How do you hold on to a helical surface that is part oil and part charge? Our target, an extensin-like C-terminal domain-containing protein from Sphingomonadales, offers small hydrophobic and aromatic side chains interspersed with amides and arginines. A binder has to cover the former while giving the latter polar partners.

Here is the target: MPDKQFAPGCGLVGTVKLLDIGVPTTNLGAVRCGEARAYAFWARNAVAPAAYQILGSELAKIESMGSYSCRNTVGTSGPVRLSGHATANAIDIGGFVLKDGRRITVLNDWASADPALRQFWDVIRRSACRRFGTVLTPDYNAAHRNHLHLEDDKAGFCR

And here is our starting minibinder, 87 residues long: QRLGDLVSVEALPDLFSALEEAVLEAAPGEPVVIPVPGVELPSFSVLDDFFRDPPAAHPHVRELILRKKEEGRRFRFDRKKKRLVIA

A model of the two together, with the target as the first chain:
Amino acid sequence: MPDKQFAPGCGLVGTVKLLDIGVPTTNLGAVRCGEARAYAFWARNAVAPAAYQILGSELAKIESMGSYSCRNTVGTSGPVRLSGHATANAIDIGGFVLKDGRRITVLNDWASADPALRQFWDVIRRSACRRFGTVLTPDYNAAHRNHLHLEDDKAGFCR
Amino acid sequence: QRLGDLVSVEALPDLFSALEEAVLEAAPGEPVVIPVPGVELPSFSVLDDFFRDPPAAHPHVRELILRKKEEGRRFRFDRKKKRLVIA
Repeated sequence: MPDKQFAPGCGLVGTVKLLDIGVPTTNLGAVRCGEARAYAFWARNAVAPAAYQILGSELAKIESMGSYSCRNTVGTSGPVRLSGHATANAIDIGGFVLKDGRRITVLNDWASADPALRQFWDVIRRSACRRFGTVLTPDYNAAHRNHLHLEDDKAGFCR
Repeated sequence: QRLGDLVSVEALPDLFSALEEAVLEAAPGEPVVIPVPGVELPSFSVLDDFFRDPPAAHPHVRELILRKKEEGRRFRFDRKKKRLVIA
């Protein structure tokens, strides 16, 4: 992908378009190479196998809410820090579609008491926290009630 | 028998991620330690069957295994040390 600069600290440098990673993802544009690699590993090796083994249906696609956004990190105090979305270094995931037609979303299903859904969320969150430096879920704050935030940094922050 | 039926579902992402990382990083003949998480490992014949004919239900892992076998690489399980070796 060509480099683009939209504002100070906001731009697309060293990004790739996620093509043919084995798991279709909707609404996902340019992503930095490190973020793309972490996401591909998570999708292929955690989400797809967990959907099959735990939910009983193959994963058809992952529904992204996007990767690029020129905005500050939500909920931070102190000096302004741009979100990983400002450099396409974060991906927001809203849900999953299974080949049997079920749609599992963060908004509707994160708090489900269904044991299979609890296990599915636990497995994929644990894997995400190993692959991404920052993972934010609905457990972190209300701003994340409808998505998982997956950012390739070195923070070691999994909420 | 499928490997997923004999390894806890909580351990599958770690095993599959470790397999893919090992495939991407291994030089020919270099041993790579791939931990097999969970409790009791399946029998050697079950693991050998999985690598001989990986199930279509796990298409990414299947493609990784088949591609490396086409390149002449061999998969071996060291049951005593609980690790996969790619040669």

Its first helix lies across the site, joined by a loop and the beginning of its third helix. Every structure and binding effect here is computed, and however plausible, none has been measured. We compare each candidate with the template, meaning the best design so far.

## Candidate 1: position 10

We begin with E10->Y, in the first helix, where the glutamate hydrogen-bonds to target Q119. Given this substitution, the model expects diminished binding. It cannot place the variant reliably, so we can only guess that a bulky, neutral ring is a poor stand-in for a carboxylate here.

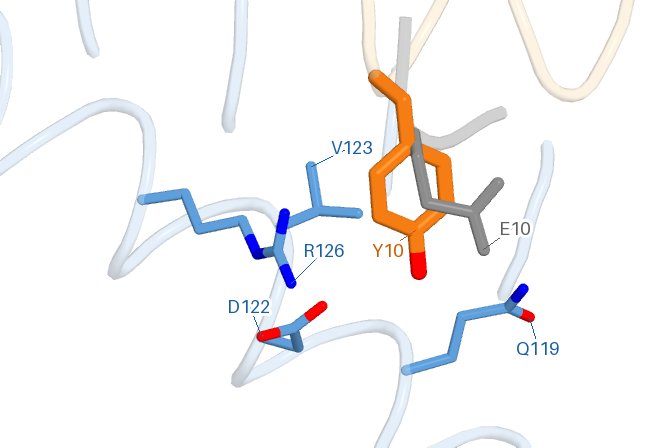
E10->Y near target Q119, D122, V123 and R126, with the old side chain gray, the new one orange and the target's residues blue. Only one of the repeated predictions is pictured each time, with dashes for its possible hydrogen bonds; some don't hold up in repeat predictions, and the text doesn't count them.

## Candidate 2: position 60

Next is H60->L, in the third helix, where histidine rests against target R44. For this variant, predicted affinity falls. No dependable pose emerges, but leucine may lack the flat, polar ring that suits an arginine neighbor.

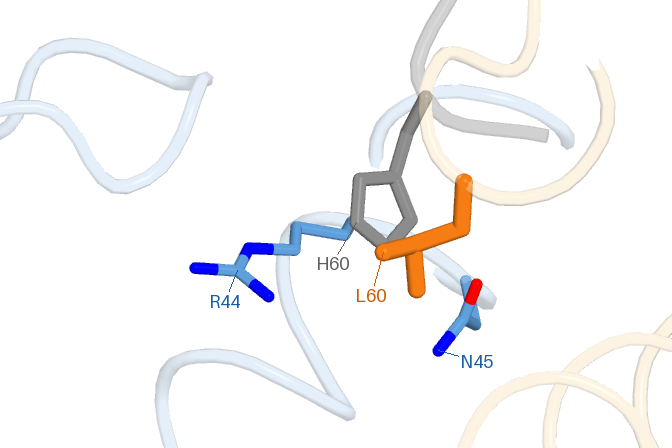
H60->L, overlaid on the template's pose, beside target R44 and N45.

## Candidate 3: position 12

L12->G removes a first-helix side chain that leans on target Q53. The computed verdict is affinity far below the template's. The binder's placement becomes uncertain. Glycine probably costs us twice, giving up the contact and loosening the helix.

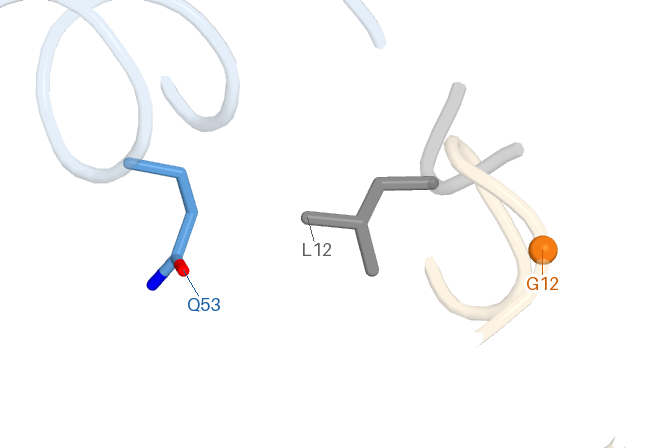
L12->G, overlaid on the template's pose, beside target Q53.

## Candidate 4: position 17

S17->Y enlarges a first-helix serine that only grazes target F41, N45 and R131. Following this change, the target should be bound about as well as before. Tyrosine does settle against those residues, so added contact alone is evidently not enough. We keep serine.

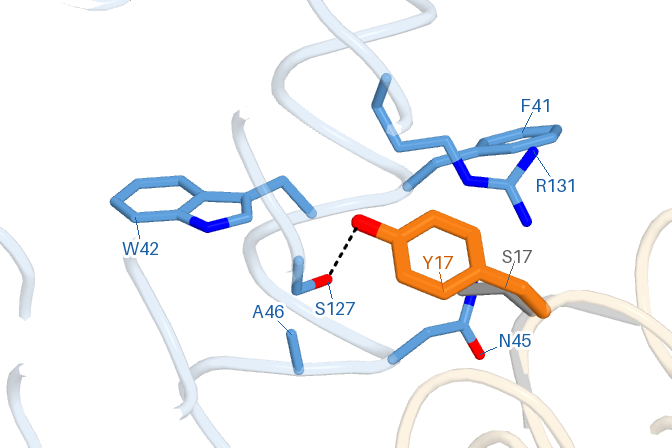
S17->Y among target F41, N45 and R131.

## Candidate 5: position 10

E10->T puts a short, branched residue in place of the glutamate that bonds to target Q119. The model expects greatly diminished binding, and offers no trustworthy pose. Tyrosine and threonine both give up the charge and the flexible reach, so either property may matter.

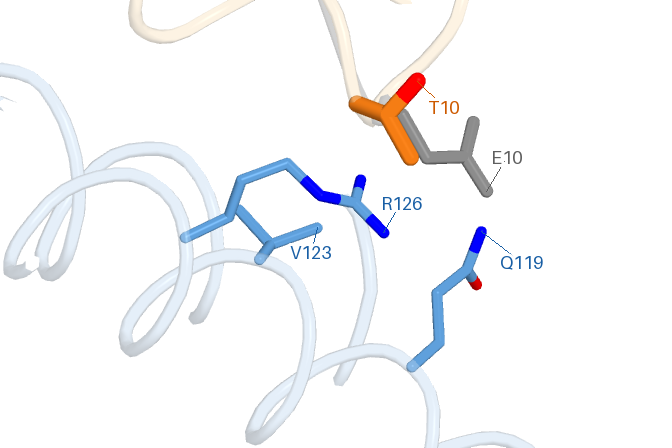
E10->T near target Q119, V123 and R126.

## Candidate 6: position 13

P13->V replaces a first-helix proline that touches target A46 and V123. Predicted affinity rises sharply, and this becomes our template.

Valine keeps the contact with A46 but leaves V123. Binder V9 trades target Q119 for A50, and binder E10 loses its hydrogen bond to Q119, so that particular bond seems dispensable. Why the gain? Valine restores the backbone NH that proline lacks while staying small and nonpolar, which plausibly lets the helix seat better.

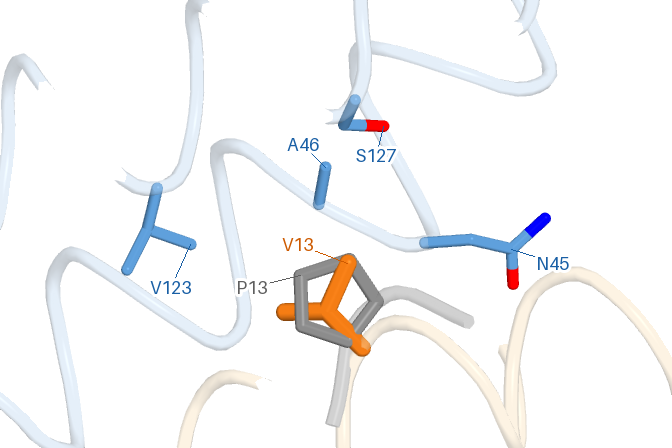
P13->V near target N45, A46 and V123.

## Candidate 7: positions 2 and 60

Now a pair, R2->V/H60->V. In the template, loop residue R2 lies against target Y52, while H60 both touches and hydrogen-bonds to target R44. The computed result is a steep loss of affinity, with no reliable pose. We cannot divide the blame, although the result agrees with our earlier hint that position 60 dislikes aliphatic side chains.

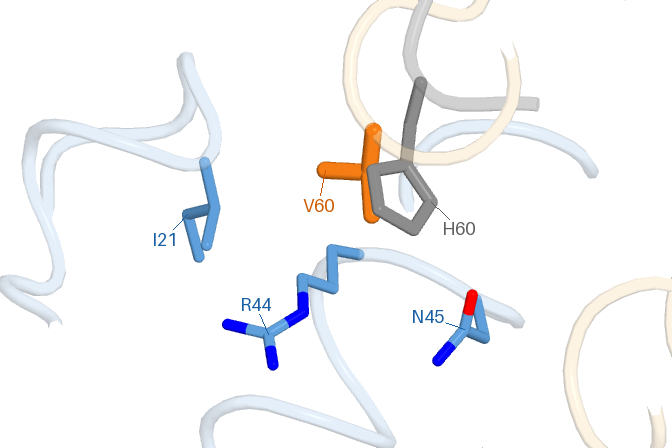
H60->V beside target R44 and N45.

## Candidate 8: position 16

F16->L changes the first-helix ring that covers target N45 and P49. Afterwards, the target is expected to be bound far worse. Leucine reaches the same residues, but binder V9 loses target A50, and binder H58 no longer nestles against target Q53. Perhaps the broad ring sets the helix's position for its neighbors.

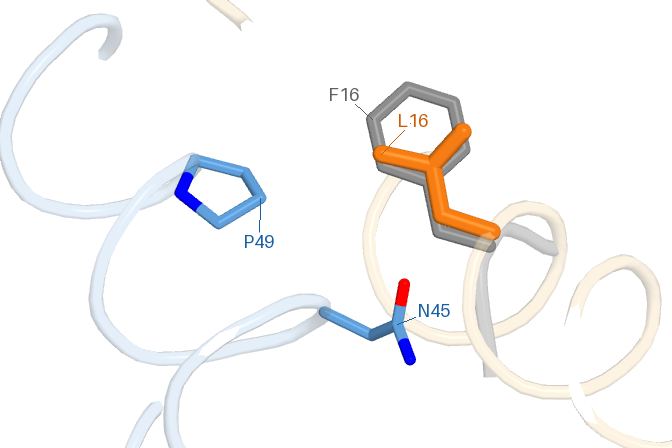
F16->L beside target N45 and P49.

## Candidate 9: position 17

S17->T adds a methyl group to a serine that now just brushes target F41 and N45. Given this substitution, the model expects improved binding, and we carry it forward.

Threonine sits against target R131 and hydrogen-bonds to it, while binder E21 loses its salt bridge to that arginine. Since tyrosine touched R131 without benefit, the likely advantage is a hydroxyl held in the right place, close to the backbone.

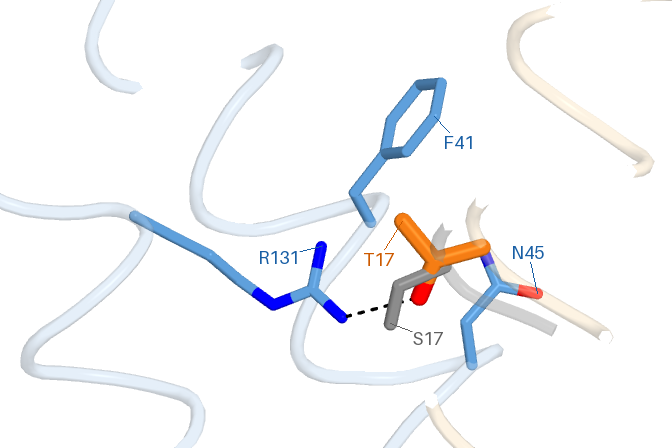
T17 of the S17->T variant near target F41, N45 and R131.

## Candidate 10: position 31

P31->K alters a loop residue with no lasting target contact. Predicted affinity stays about level. Lysine finds no partner either, as we might expect away from the interface, and the template stands.

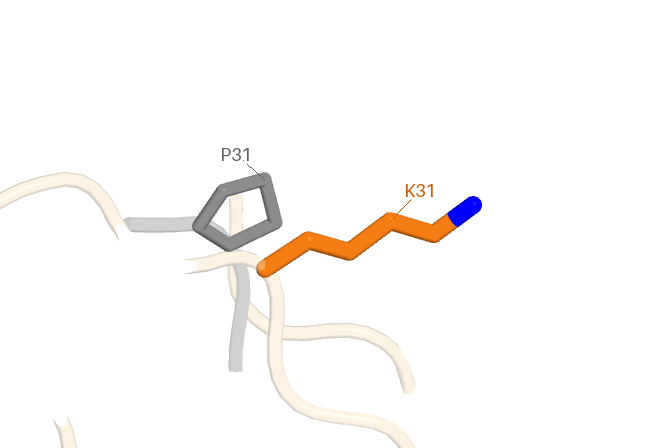
P31->K, with no target residue close enough to draw.

## Candidate 11: position 9

V9->F enlarges a first-helix valine tucked among target A50, I54 and V123. The computed outcome is much weaker affinity. The model cannot settle on a pose, and the simplest inference is that this hydrophobic patch has room for valine but too little for a phenyl ring.

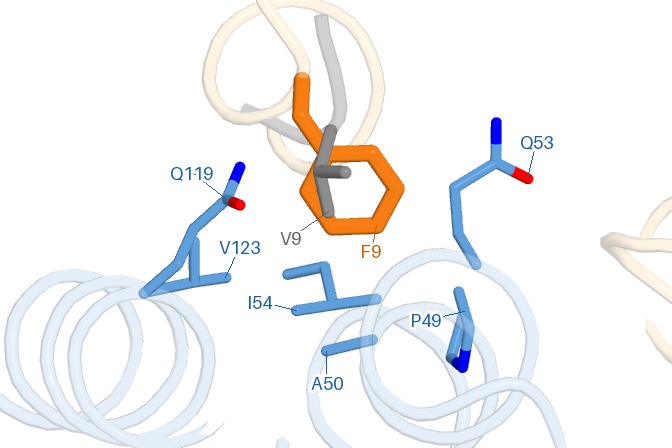
V9->F among target A50, Q53, I54 and V123.

## Candidate 12: position 58

H58->A trims a loop histidine that contacts target P49, Y52 and Q53 and hydrogen-bonds to that glutamine. Following the change, the target should be bound far less well. Alanine makes no persistent contact. A methyl group presumably replaces neither the ring's surface nor its hydrogen bond.

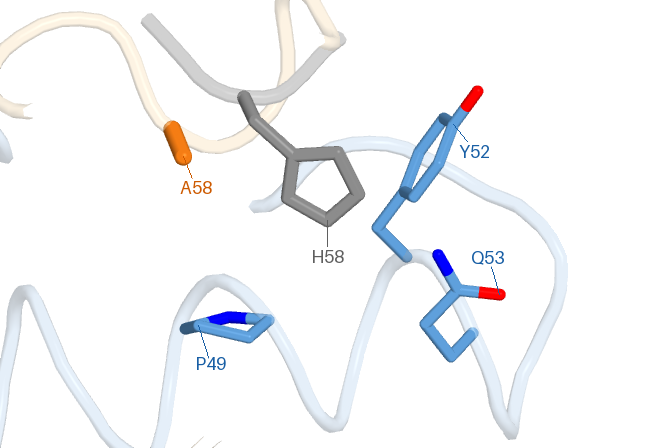
H58->A near target P49, Y52 and Q53.

## Candidate 13: positions 21 and 53

E21->Q/D53->N turns two acids into amides. E21, in the first helix, lies against target F41, while binder D53, in a loop, has no regular contact. The model expects improved binding, so both substitutions enter the template.

Q21 only skims F41, N53 remains unengaged, and binder E10 now reaches target R126. Shedding negative charge may help, but the contacts do not clearly explain the gain, and we cannot credit either substitution alone.

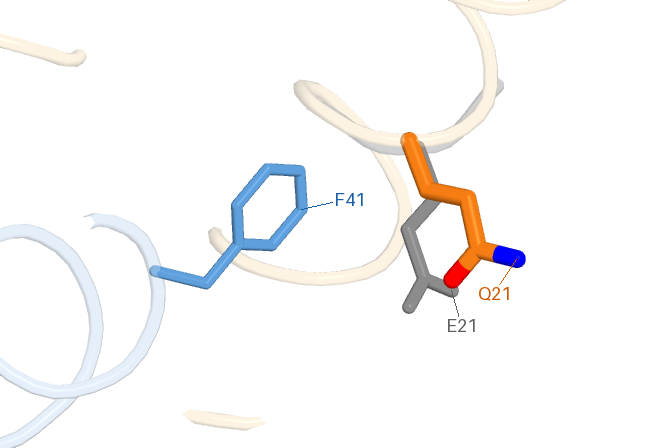
E21->Q beside target F41.

## Candidate 14: positions 52 and 81

R52->K/K81->E changes residues in the second helix and a loop, neither in sustained contact with the target. For this variant, predicted affinity holds roughly steady. The new side chains also stay clear, and binder E10 slips off target R126 at no evident cost. We leave the template as it is.

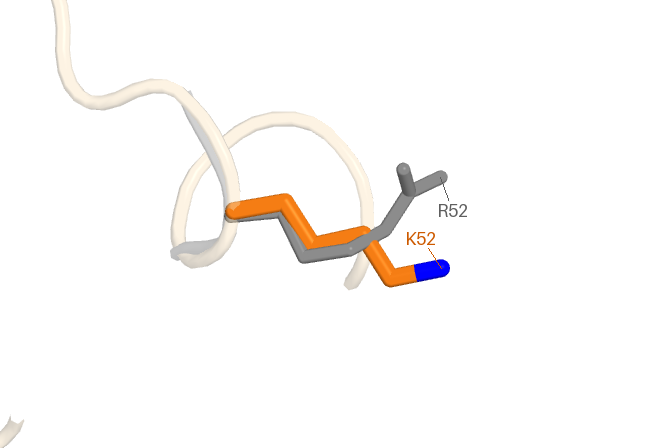
R52->K, with no target residue close enough to draw.

## Candidate 15: position 16

F16->H puts a smaller, polar ring in place of the phenylalanine over target N45 and P49. The computed verdict is affinity far below the template's.

Histidine keeps those contacts, and binder L12 and A57 pick up target P49 and E58, respectively. But binder E10 leaves target R126, and binder H58 again loses its snug fit against target Q53. Taken with leucine, this suggests that position 16 needs a ring that is both large and nonpolar.

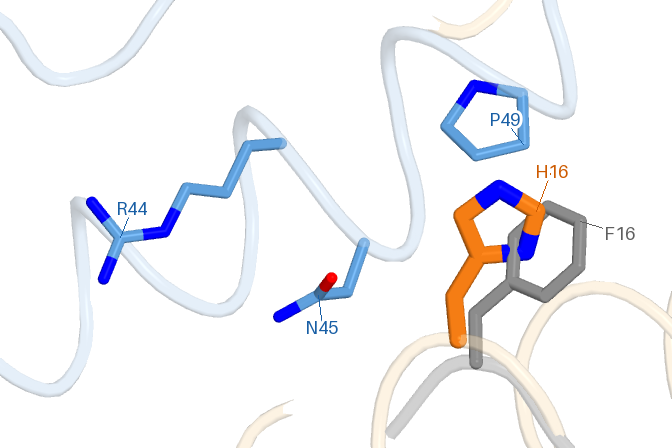
F16->H near target R44, N45 and P49.

## What the predictions favor

Our best design is candidate 13, carrying P13->V/S17->T/E21->Q/D53->N. It is predicted to bind far better than the starting design, through a confidently modelled interface.

Its sequence is: QRLGDLVSVEALVDLFTALEQAVLEAAPGEPVVIPVPGVELPSFSVLDDFFRNPPAAHPHVRELILRKKEEGRRFRFDRKKKRLVIA

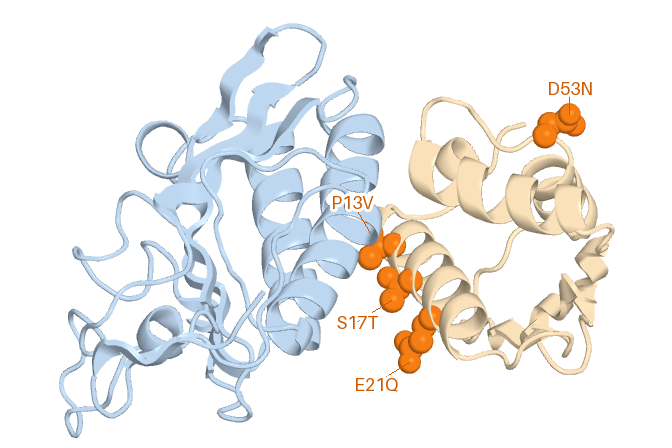
The whole final complex, with the target pale blue, the binder pale orange and the side chains that differ from the start as orange spheres.

So what does this target want? The predictions favor a binder helix with a closely fitted nonpolar face: compact V9 against target A50, I54 and V123, L12 against Q53, V13 against N45 and A46, and the full ring of F16 over N45 and P49.

Around that face, they favor polar partners. Binder T17 hydrogen-bonds to target R131, while the binder's histidines, H58 and H60, hydrogen-bond to target Q53 and R44. Binder E10, D14 and E20 form salt bridges with target R126, R130 and R44, respectively, although E10 also sits near the like charge of target D122, and D14 and E20 were never varied.

They argue against bulk at binder position 9, tyrosine or threonine at 10, glycine at 12, proline at 13, a smaller side chain at 16, and aliphatic replacements for either histidine. Above all, they favor side chains that fit this surface in size and polarity over those that merely touch more of it.